We start with a helical minibinder of 64 residues and its target, the PncC protein from Alphaproteobacteria.

Here is the target: MTLLEDATRKGLTIATAESCTGGMVAAALSDPAGASAMFLWGVVTYSNAAKVDLLGVRPETLERVGAVSEEVAEEMARGARGRSGADIAVAITGIAGPGGSDHKPEGRVCFGLATRDGCTKETVEFGALGRALVRAAARDHALSLLSRAVTSAQ

And here is the starting design: SEEAEKTLRFLYLLAEEAMKKGFTYEEWEEIVKTVLEKNLKDKELAEKILKAMMNVFKTWKKQQ

Computed backbone of the complex, before any changes:
Amino acid sequence: MTLLEDATRKGLTIATAESCTGGMVAAALSDPAGASAMFLWGVVTYSNAAKVDLLGVRPETLERVGAVSEEVAEEMARGARGRSGADIAVAITGIAGPGGSDHKPEGRVCFGLATRDGCTKETVEFGALGRALVRAAARDHALSLLSRAVTSAQ
Amino acid sequence: SEEAEKTLRFLYLLAEEAMKKGFTYEEWEEIVKTVLEKNLKDKELAEKILKAMMNVFKTWKKQQ
């Protein structure tokens, strides 16, 4: 059963908050016909200012731990869920490369997943796969998080 | 490359099934190696993808 089929059957909606993936998750979610039944809303917050302005990420969190952090990913996911009205929101913030940034390595990607049950967060170290593959891996990981969230929902 | 991206997508779908079926790390590693050997000629990239997919599996195993 596809994500779209499962989400549509359960009446569940999805929003995205992307950074390093640049809209790739939203593109994947909107690709199948009928996607509007599931996919409500997506934003690409490629700068820290955009994270604050569009998602309500706190400037203090960005200053303390940086954009590539589970803390910021959680705030992005909660902000996306709240502002979109979606049942589920996934957030992605990471370092696609080339190279690392701010003492963090290439291929570190943090995810937030907000549902009615709260918000979870995780970090995946994809490693130095190169920019294109880190971005693709992050997209596929976010899609897997969404699939699991939909499967687990009543 | 387009081949590497397609292979990565396939590995993510396999990871979901492997988690559902309770595969061990050793079983997952052998599957990933087999898929990479059949689909990618770039051995250095394949090794990097293998490490990434083992990290994904480890993360998901902790959550069970």
């Amino acid at each position: 059963m596809t994500l779209l089929e499962d989400a549509t059957r359960k009446g569940l909606t999805i929003a995205t908050a992307e950074s390093c993936t640049g809209g790739m998750v939203a593109a994947a979610l909107s690709d199948p016909a009928g996607a509007s039944a599931m996919f409500l809303w997506g934003v690409v917050t490629y700068s820290n200012a955009a994270k604050v302005d569009l998602l309500g990420v706190r400037p203090e969190t960005l200053e303390r731990v940086g954009a590539v952090s589970e803390e910021v990913a959680e705030e992005m996911a909660r902000g996306a869920r709240g502002r979109s009205g979606a049942d589920i929101a996934v957030a992605i913030t990471g370092i696609a490369g080339p190279g690392g940034s701010d003492h963090k390595p290439e291929g570190r990607v943090c995810f937030g997943l907000a549902t009615r049950d709260g918000c979870t967060k995780e970090t995946v170290e994809f490693g130095a796969l190169g920019r294109a593959l880190v971005r693709a891996a992050a997209r596929d990981h976010a899609l897997s998080l969404l699939s699991r969230a939909v499967t687990s929902a009543q | 490359s387009e081949e590497a991206e397609k292979t990565l997508r396939f590995l993510y779908l396999l990871a979901e099934e492997a988690m559902k079926k309770g595969f061990t790390y050793e079983e997952w590693e052998e599957i990933v190696k087999t898929v990479l050997e059949k689909n990618l000629k770039d051995k250095e990239l394949a090794e990097k993808i293998l490490k990434a997919m083992m990290n994904v599996f480890k993360t998901w195993k902790k959550q069970q």

Every structure and binding outcome we discuss is a computational estimate, and none has been measured. Residues numbered above 100 belong to the target, and the others to the binder.

The binder's first helix lies along a target helix. A4, E5 and L8 cover L133, A136 and A137, while R9 forms a salt bridge with D140. Y12 rests against D140 and hydrogen-bonds to H141, and E16 bonds to S144.

On the binder's third helix, L45 touches L133, and A52 sits against the loop residues F126 and L129. K48 and N55 hydrogen-bond to the target backbone at A128 and E125, respectively. Farther along, W60 leans on H141, S144 and R148, and Q63 bonds to E122 and R148.

## Mutant 1

We begin with Y12A, L45A and N55D together, and predicted binding is greatly reduced. The binder can no longer be placed reliably. The mutations remove a ring beside H141, shorten the side chain touching L133, and put a negative charge near the E125 backbone, but we cannot separate their effects.

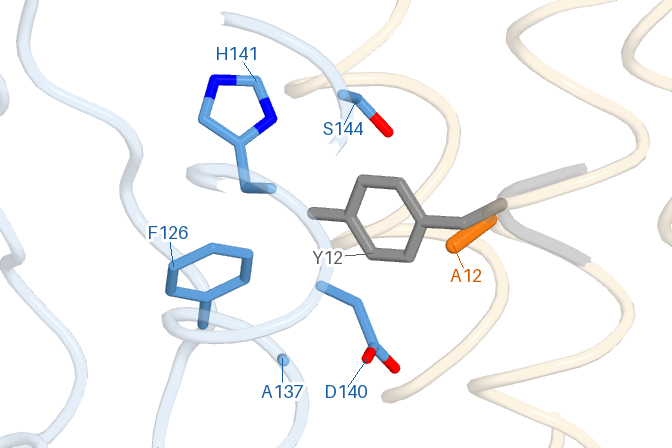
Y12A near target D140 and H141, with the old side chain gray, the new one orange and target residues blue. The close-ups each come from a single predicted structure, whose polar contacts are dashed; the text goes by what most predictions agree on, which may be fewer bonds.

## Mutant 2

V56I is predicted to be harmful. Valine only grazes V124, F126 and H141, whereas isoleucine settles against V124 and F126. Elsewhere, though, A52 loses L129, and the hydrogen bonds from N55 to E125 and Q63 to E122 disappear. The extra bulk may nudge the third helix out of position.

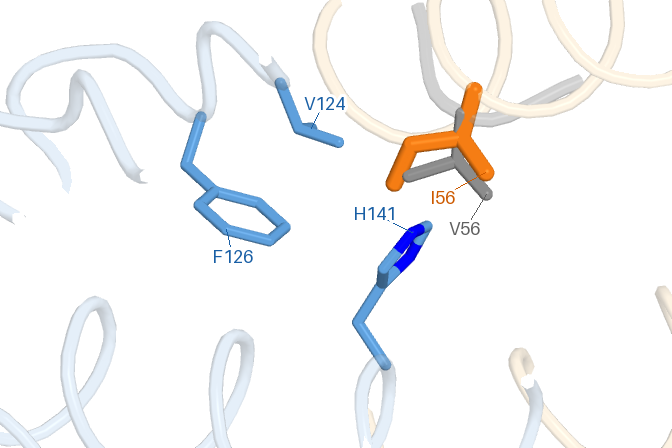
V56I beside target V124, F126 and H141.

## Mutant 3

With Y12P and K48V, predicted affinity falls sharply, and no dependable binding arrangement emerges. Proline tends to disrupt a helix, and valine's side chain cannot replace lysine's hydrogen bond to A128. Either could be responsible.

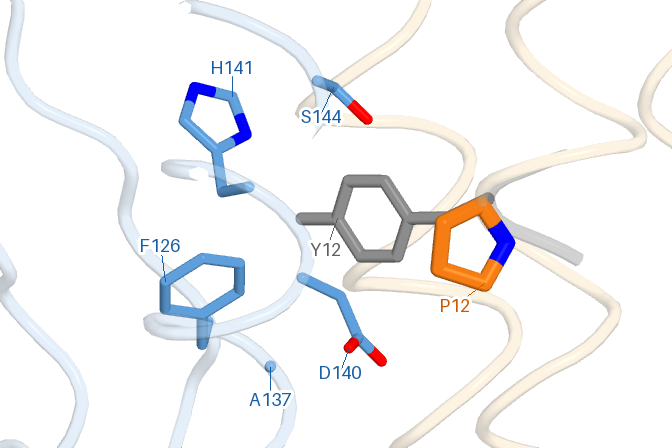
Y12P laid onto the earlier design's pose, near target D140 and H141.

## Mutant 4

The combination of E5Q, L8K and Y12N is computed to be strongly unfavorable, leaving the binder's position uncertain. One plausible cause is the charged lysine, which replaces a leucine lying against the nonpolar A136 and A137. The other mutations may contribute too.

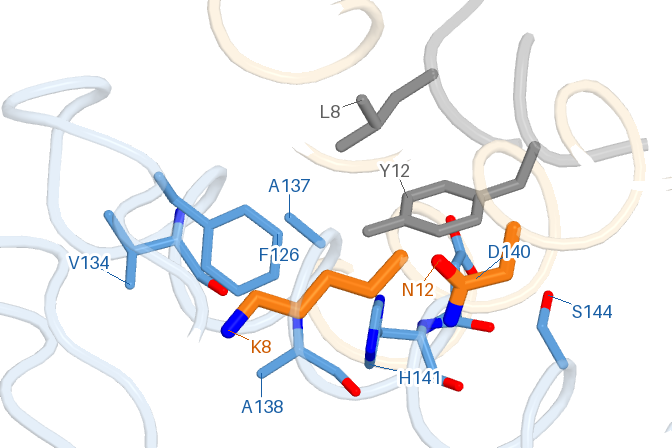
Y12N and L8K overlaid on the earlier pose, around target A137, D140 and H141.

## Mutant 5

E5V leaves predicted binding essentially unchanged. Glutamate touches L133 and A136, while valine keeps only A136, so the negative charge seems dispensable here. The starting design remains our parent sequence, the best so far and the basis for comparison.

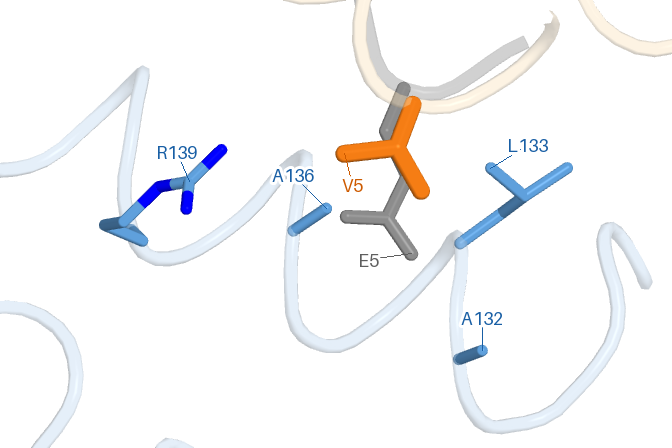
E5V alongside target L133 and A136.

## Mutant 6

Now take Y12A alone, which is predicted to be helpful. Alanine gives up the hydrogen bond to H141 and only brushes D140 and S144, while L8 shifts from A136 and A137 to L133. These contacts do not explain the gain. It does suggest that the first mutant's loss involves L45A or N55D. Y12A enters the parent sequence.

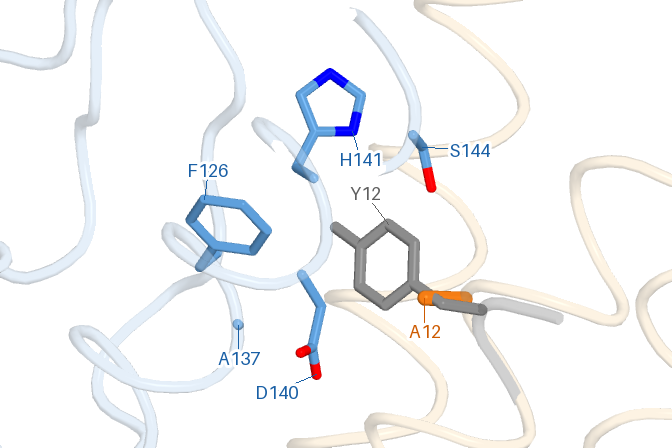
Y12A with target F126, A137, D140, H141 and S144.

## Mutant 7

Predicted affinity falls when we add R9H and K48F. Histidine, like the arginine before it, touches and hydrogen-bonds to D140. Position 48 only skims the loop around A128 in this parent sequence, and phenylalanine does likewise. The contacts offer no clear explanation.

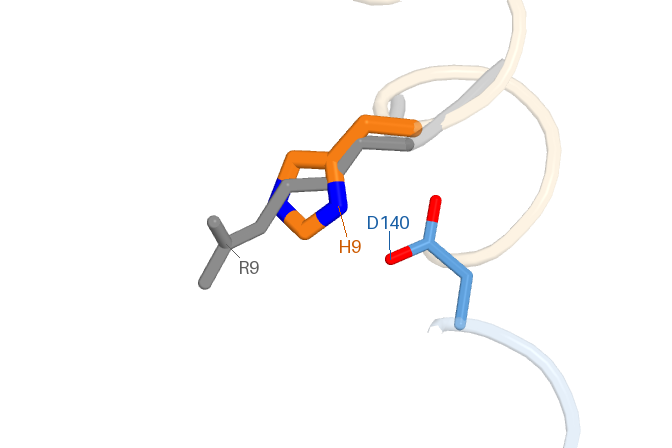
R9H next to target D140.

## Mutant 8

T59V and W60S together are predicted to be advantageous. Valine keeps threonine's contacts with E122 and V124 on a target strand. Serine trades tryptophan's broad contact for a hydrogen bond to R148, and E16 gains a salt bridge to that same arginine. Removing the large ring may give polar partners better access to R148, although valine could also contribute. We carry both forward.

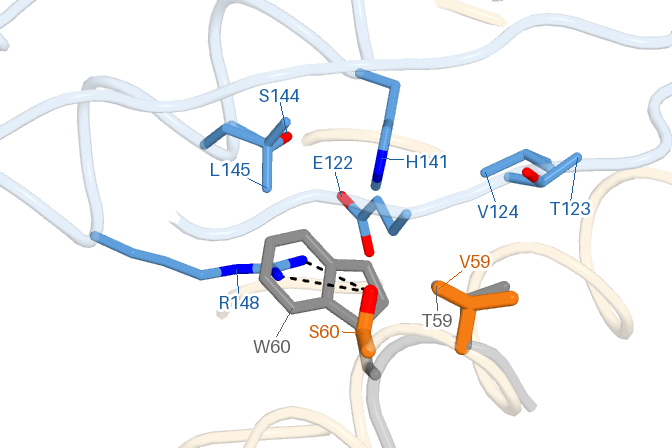
T59V and W60S near target E122, V124, H141 and R148.

## Mutant 9

With K48M, predicted binding is severely reduced. In the current parent sequence, lysine hydrogen-bonds to the A128 backbone, whereas the mutant has no trustworthy placement. Methionine is similarly long and flexible but lacks the charged amino group, which suggests that lysine's tip matters.

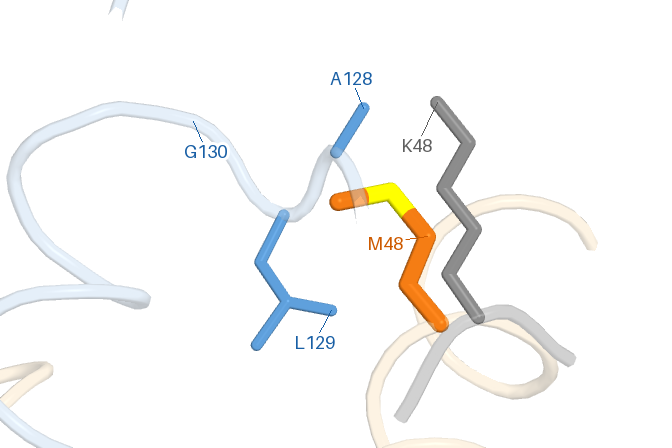
K48M superimposed on the earlier pose, beside target A128, L129 and G130.

## Mutant 10

Next come A12F, M19L and Q63N, and predicted affinity rises. Where alanine touches just D140, phenylalanine spans A137, D140 and H141, and L8 returns from L133 to A136 and A137. N63 hydrogen-bonds to E122, which glutamine only grazes in the parent sequence. Position 19 goes from no stable contact to a light touch on R148.

Perhaps position 12 suits a ring without tyrosine's hydroxyl, but no mutant isolates that effect. All three mutations join the parent sequence.

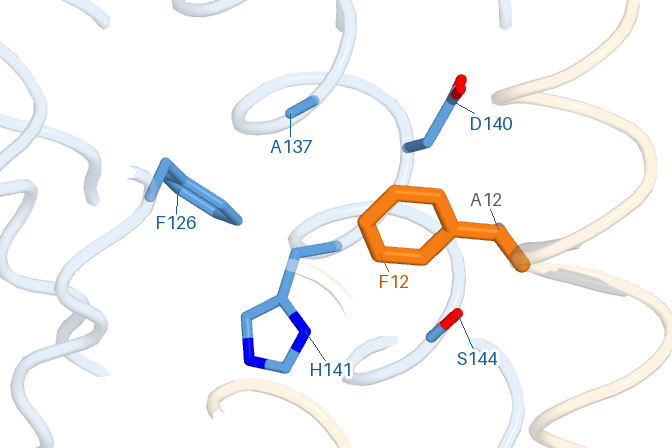
A12F among target A137, D140 and H141.

## Mutant 11

R9S, E16D and E29K are predicted to be harmless as a group, with no real gain. Serine hydrogen-bonds to R139 and D140, where arginine now makes only glancing contact with D140. The shorter aspartate keeps the bond to S144 but loses the R148 salt bridge, so these changes may offset each other. Position 29, on the second helix, has no lasting target contact either way. We keep the parent sequence.

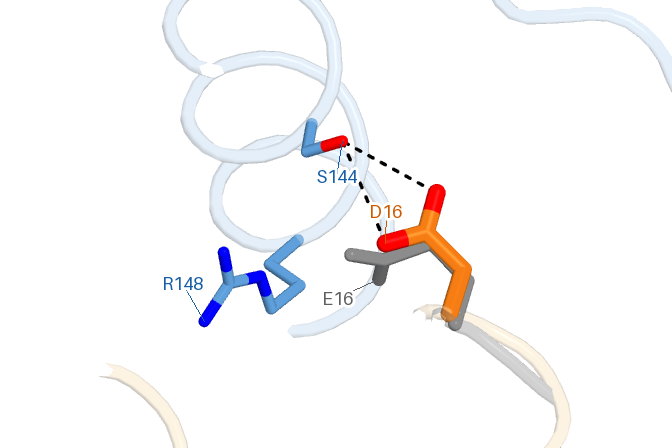
E16D with target S144 and R148.

## Mutant 12

Pairing K48I with A52I is predicted to be very damaging. I48 touches L129 but loses the bond to A128, while I52 meets F126 and L129 as alanine does. Although R9 gains contact with D140, V56 loses F126 and V59 loses V124. Branched side chains at the loop may lever the rest of the helix away.

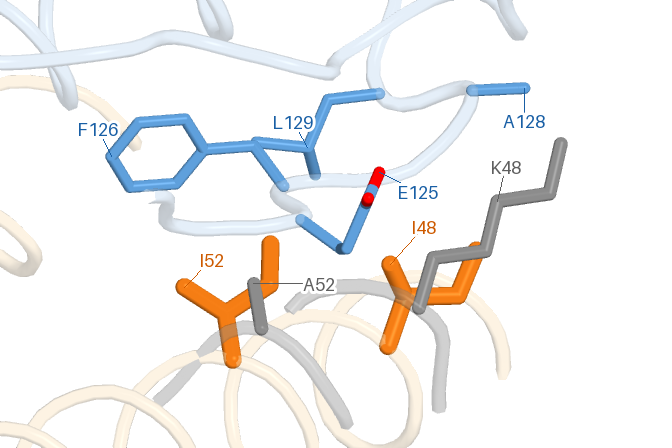
A52I and K48I by target F126, A128 and L129.

## Mutant 13

Predicted affinity falls steeply with R9E, L45W and A52D, and no convincing complex emerges. Each mutation is suspect: glutamate brings a like charge toward D140, tryptophan may crowd L133, and aspartate puts a charge against the nonpolar F126 and L129.

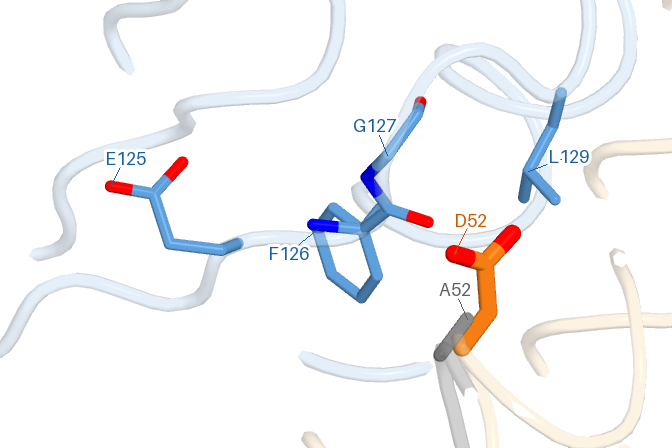
A52D laid onto the earlier pose, near target F126 and L129.

## Mutant 14

L8A, F12M and A52F are computed to be highly unfavorable together. Again the binder's placement is unresolved. We might infer too little bulk against A136, A137 and H141, and too much against the F126 loop, but we cannot apportion the loss.

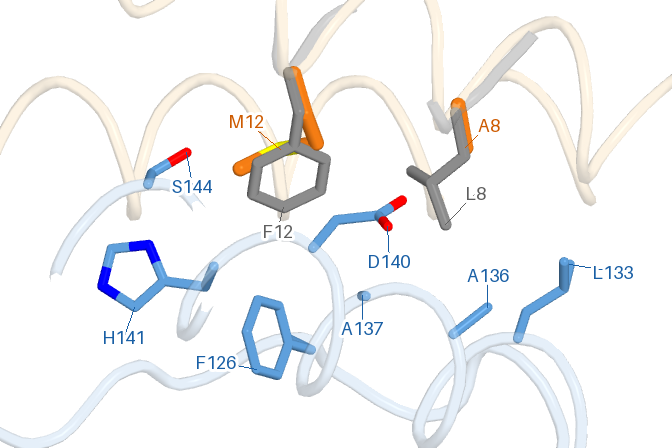
F12M and L8A overlaid on the earlier pose, with target A136, A137, D140 and H141.

## Mutant 15

With L8Y alone, predicted binding is greatly reduced. Leucine covers A136 and A137, while tyrosine meets L133 and A137. F12 slips from A137 and H141 toward S144, and A4 loses L133. New contacts from R9 to D140 and I49 to L133 apparently do not compensate. The larger ring seems to displace its neighbors.

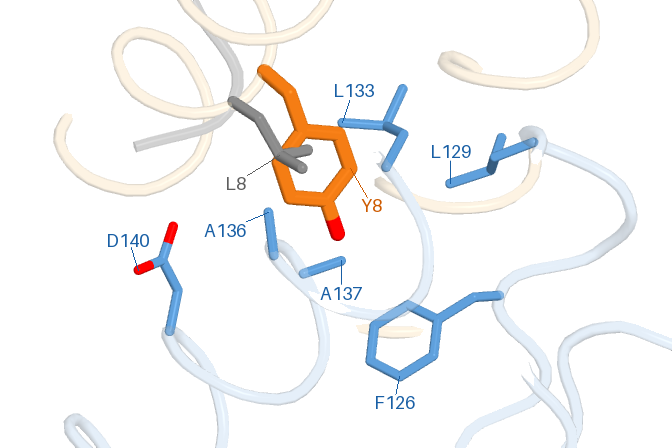
L8Y near target L133, A136 and A137.

## Mutant 16

A52N is predicted to be very harmful. Asparagine retains contact with F126 and L129 and even adds a hydrogen bond to the F126 backbone, but K48 loses its bond to A128. Along with the mutants carrying isoleucine, aspartate or phenylalanine here, this suggests that the loop leaves room for only a small side chain.

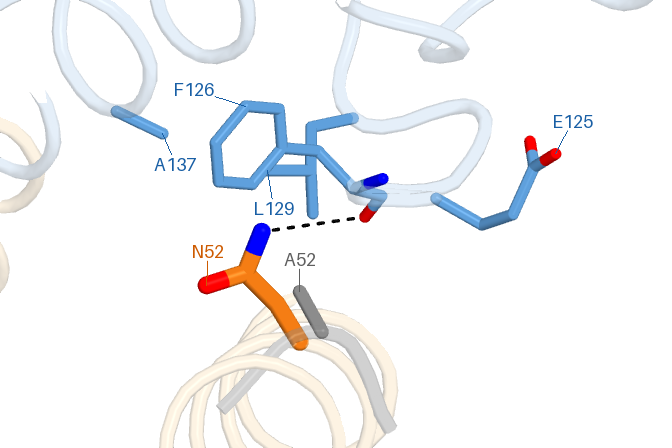
A52N beside target E125, F126 and L129.

## The resulting design

The best design is mutant 10, which differs from the start by Y12F, M19L, T59V, W60S and Q63N. Its predicted binding is greatly improved, and its interface is modelled with confidence.

Here is its sequence: SEEAEKTLRFLFLLAEEALKKGFTYEEWEEIVKTVLEKNLKDKELAEKILKAMMNVFKVSKKNQ

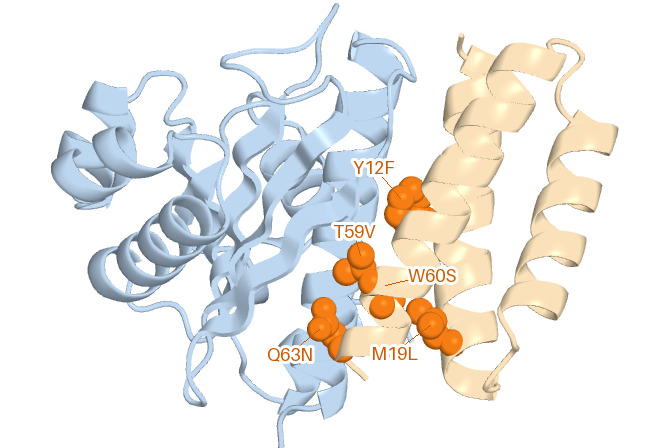
The whole final complex, with the target pale blue, the binder pale orange and side chains that differ from the start as orange spheres.

So what does this target want? Along its helix, the predictions favor nonpolar side chains of fitting size. L8 covers A136 and A137, F12 reaches from A137 to H141, and A4 and L45 flank L133. At its loop, they favor a small A52 against F126 and L129, with K48 and N55 bonding to the backbone. Along its strand, V56 and V59 supply compact nonpolar contacts. Around S144, R148 and E122, the favored partners are polar: E16, S60 and N63. Remember that the support for F12, V59, S60 and N63 comes from combined mutations.

Position 5 appears forgiving, as do 9 and 16 in one combination. The predictions argue against enlarging positions 8, 52 or 56 and against making position 48 nonpolar. Less directly, they discourage proline within a helix and charges facing the nonpolar patches. Above all, they favor side chains that fit without costing their neighbors their contacts.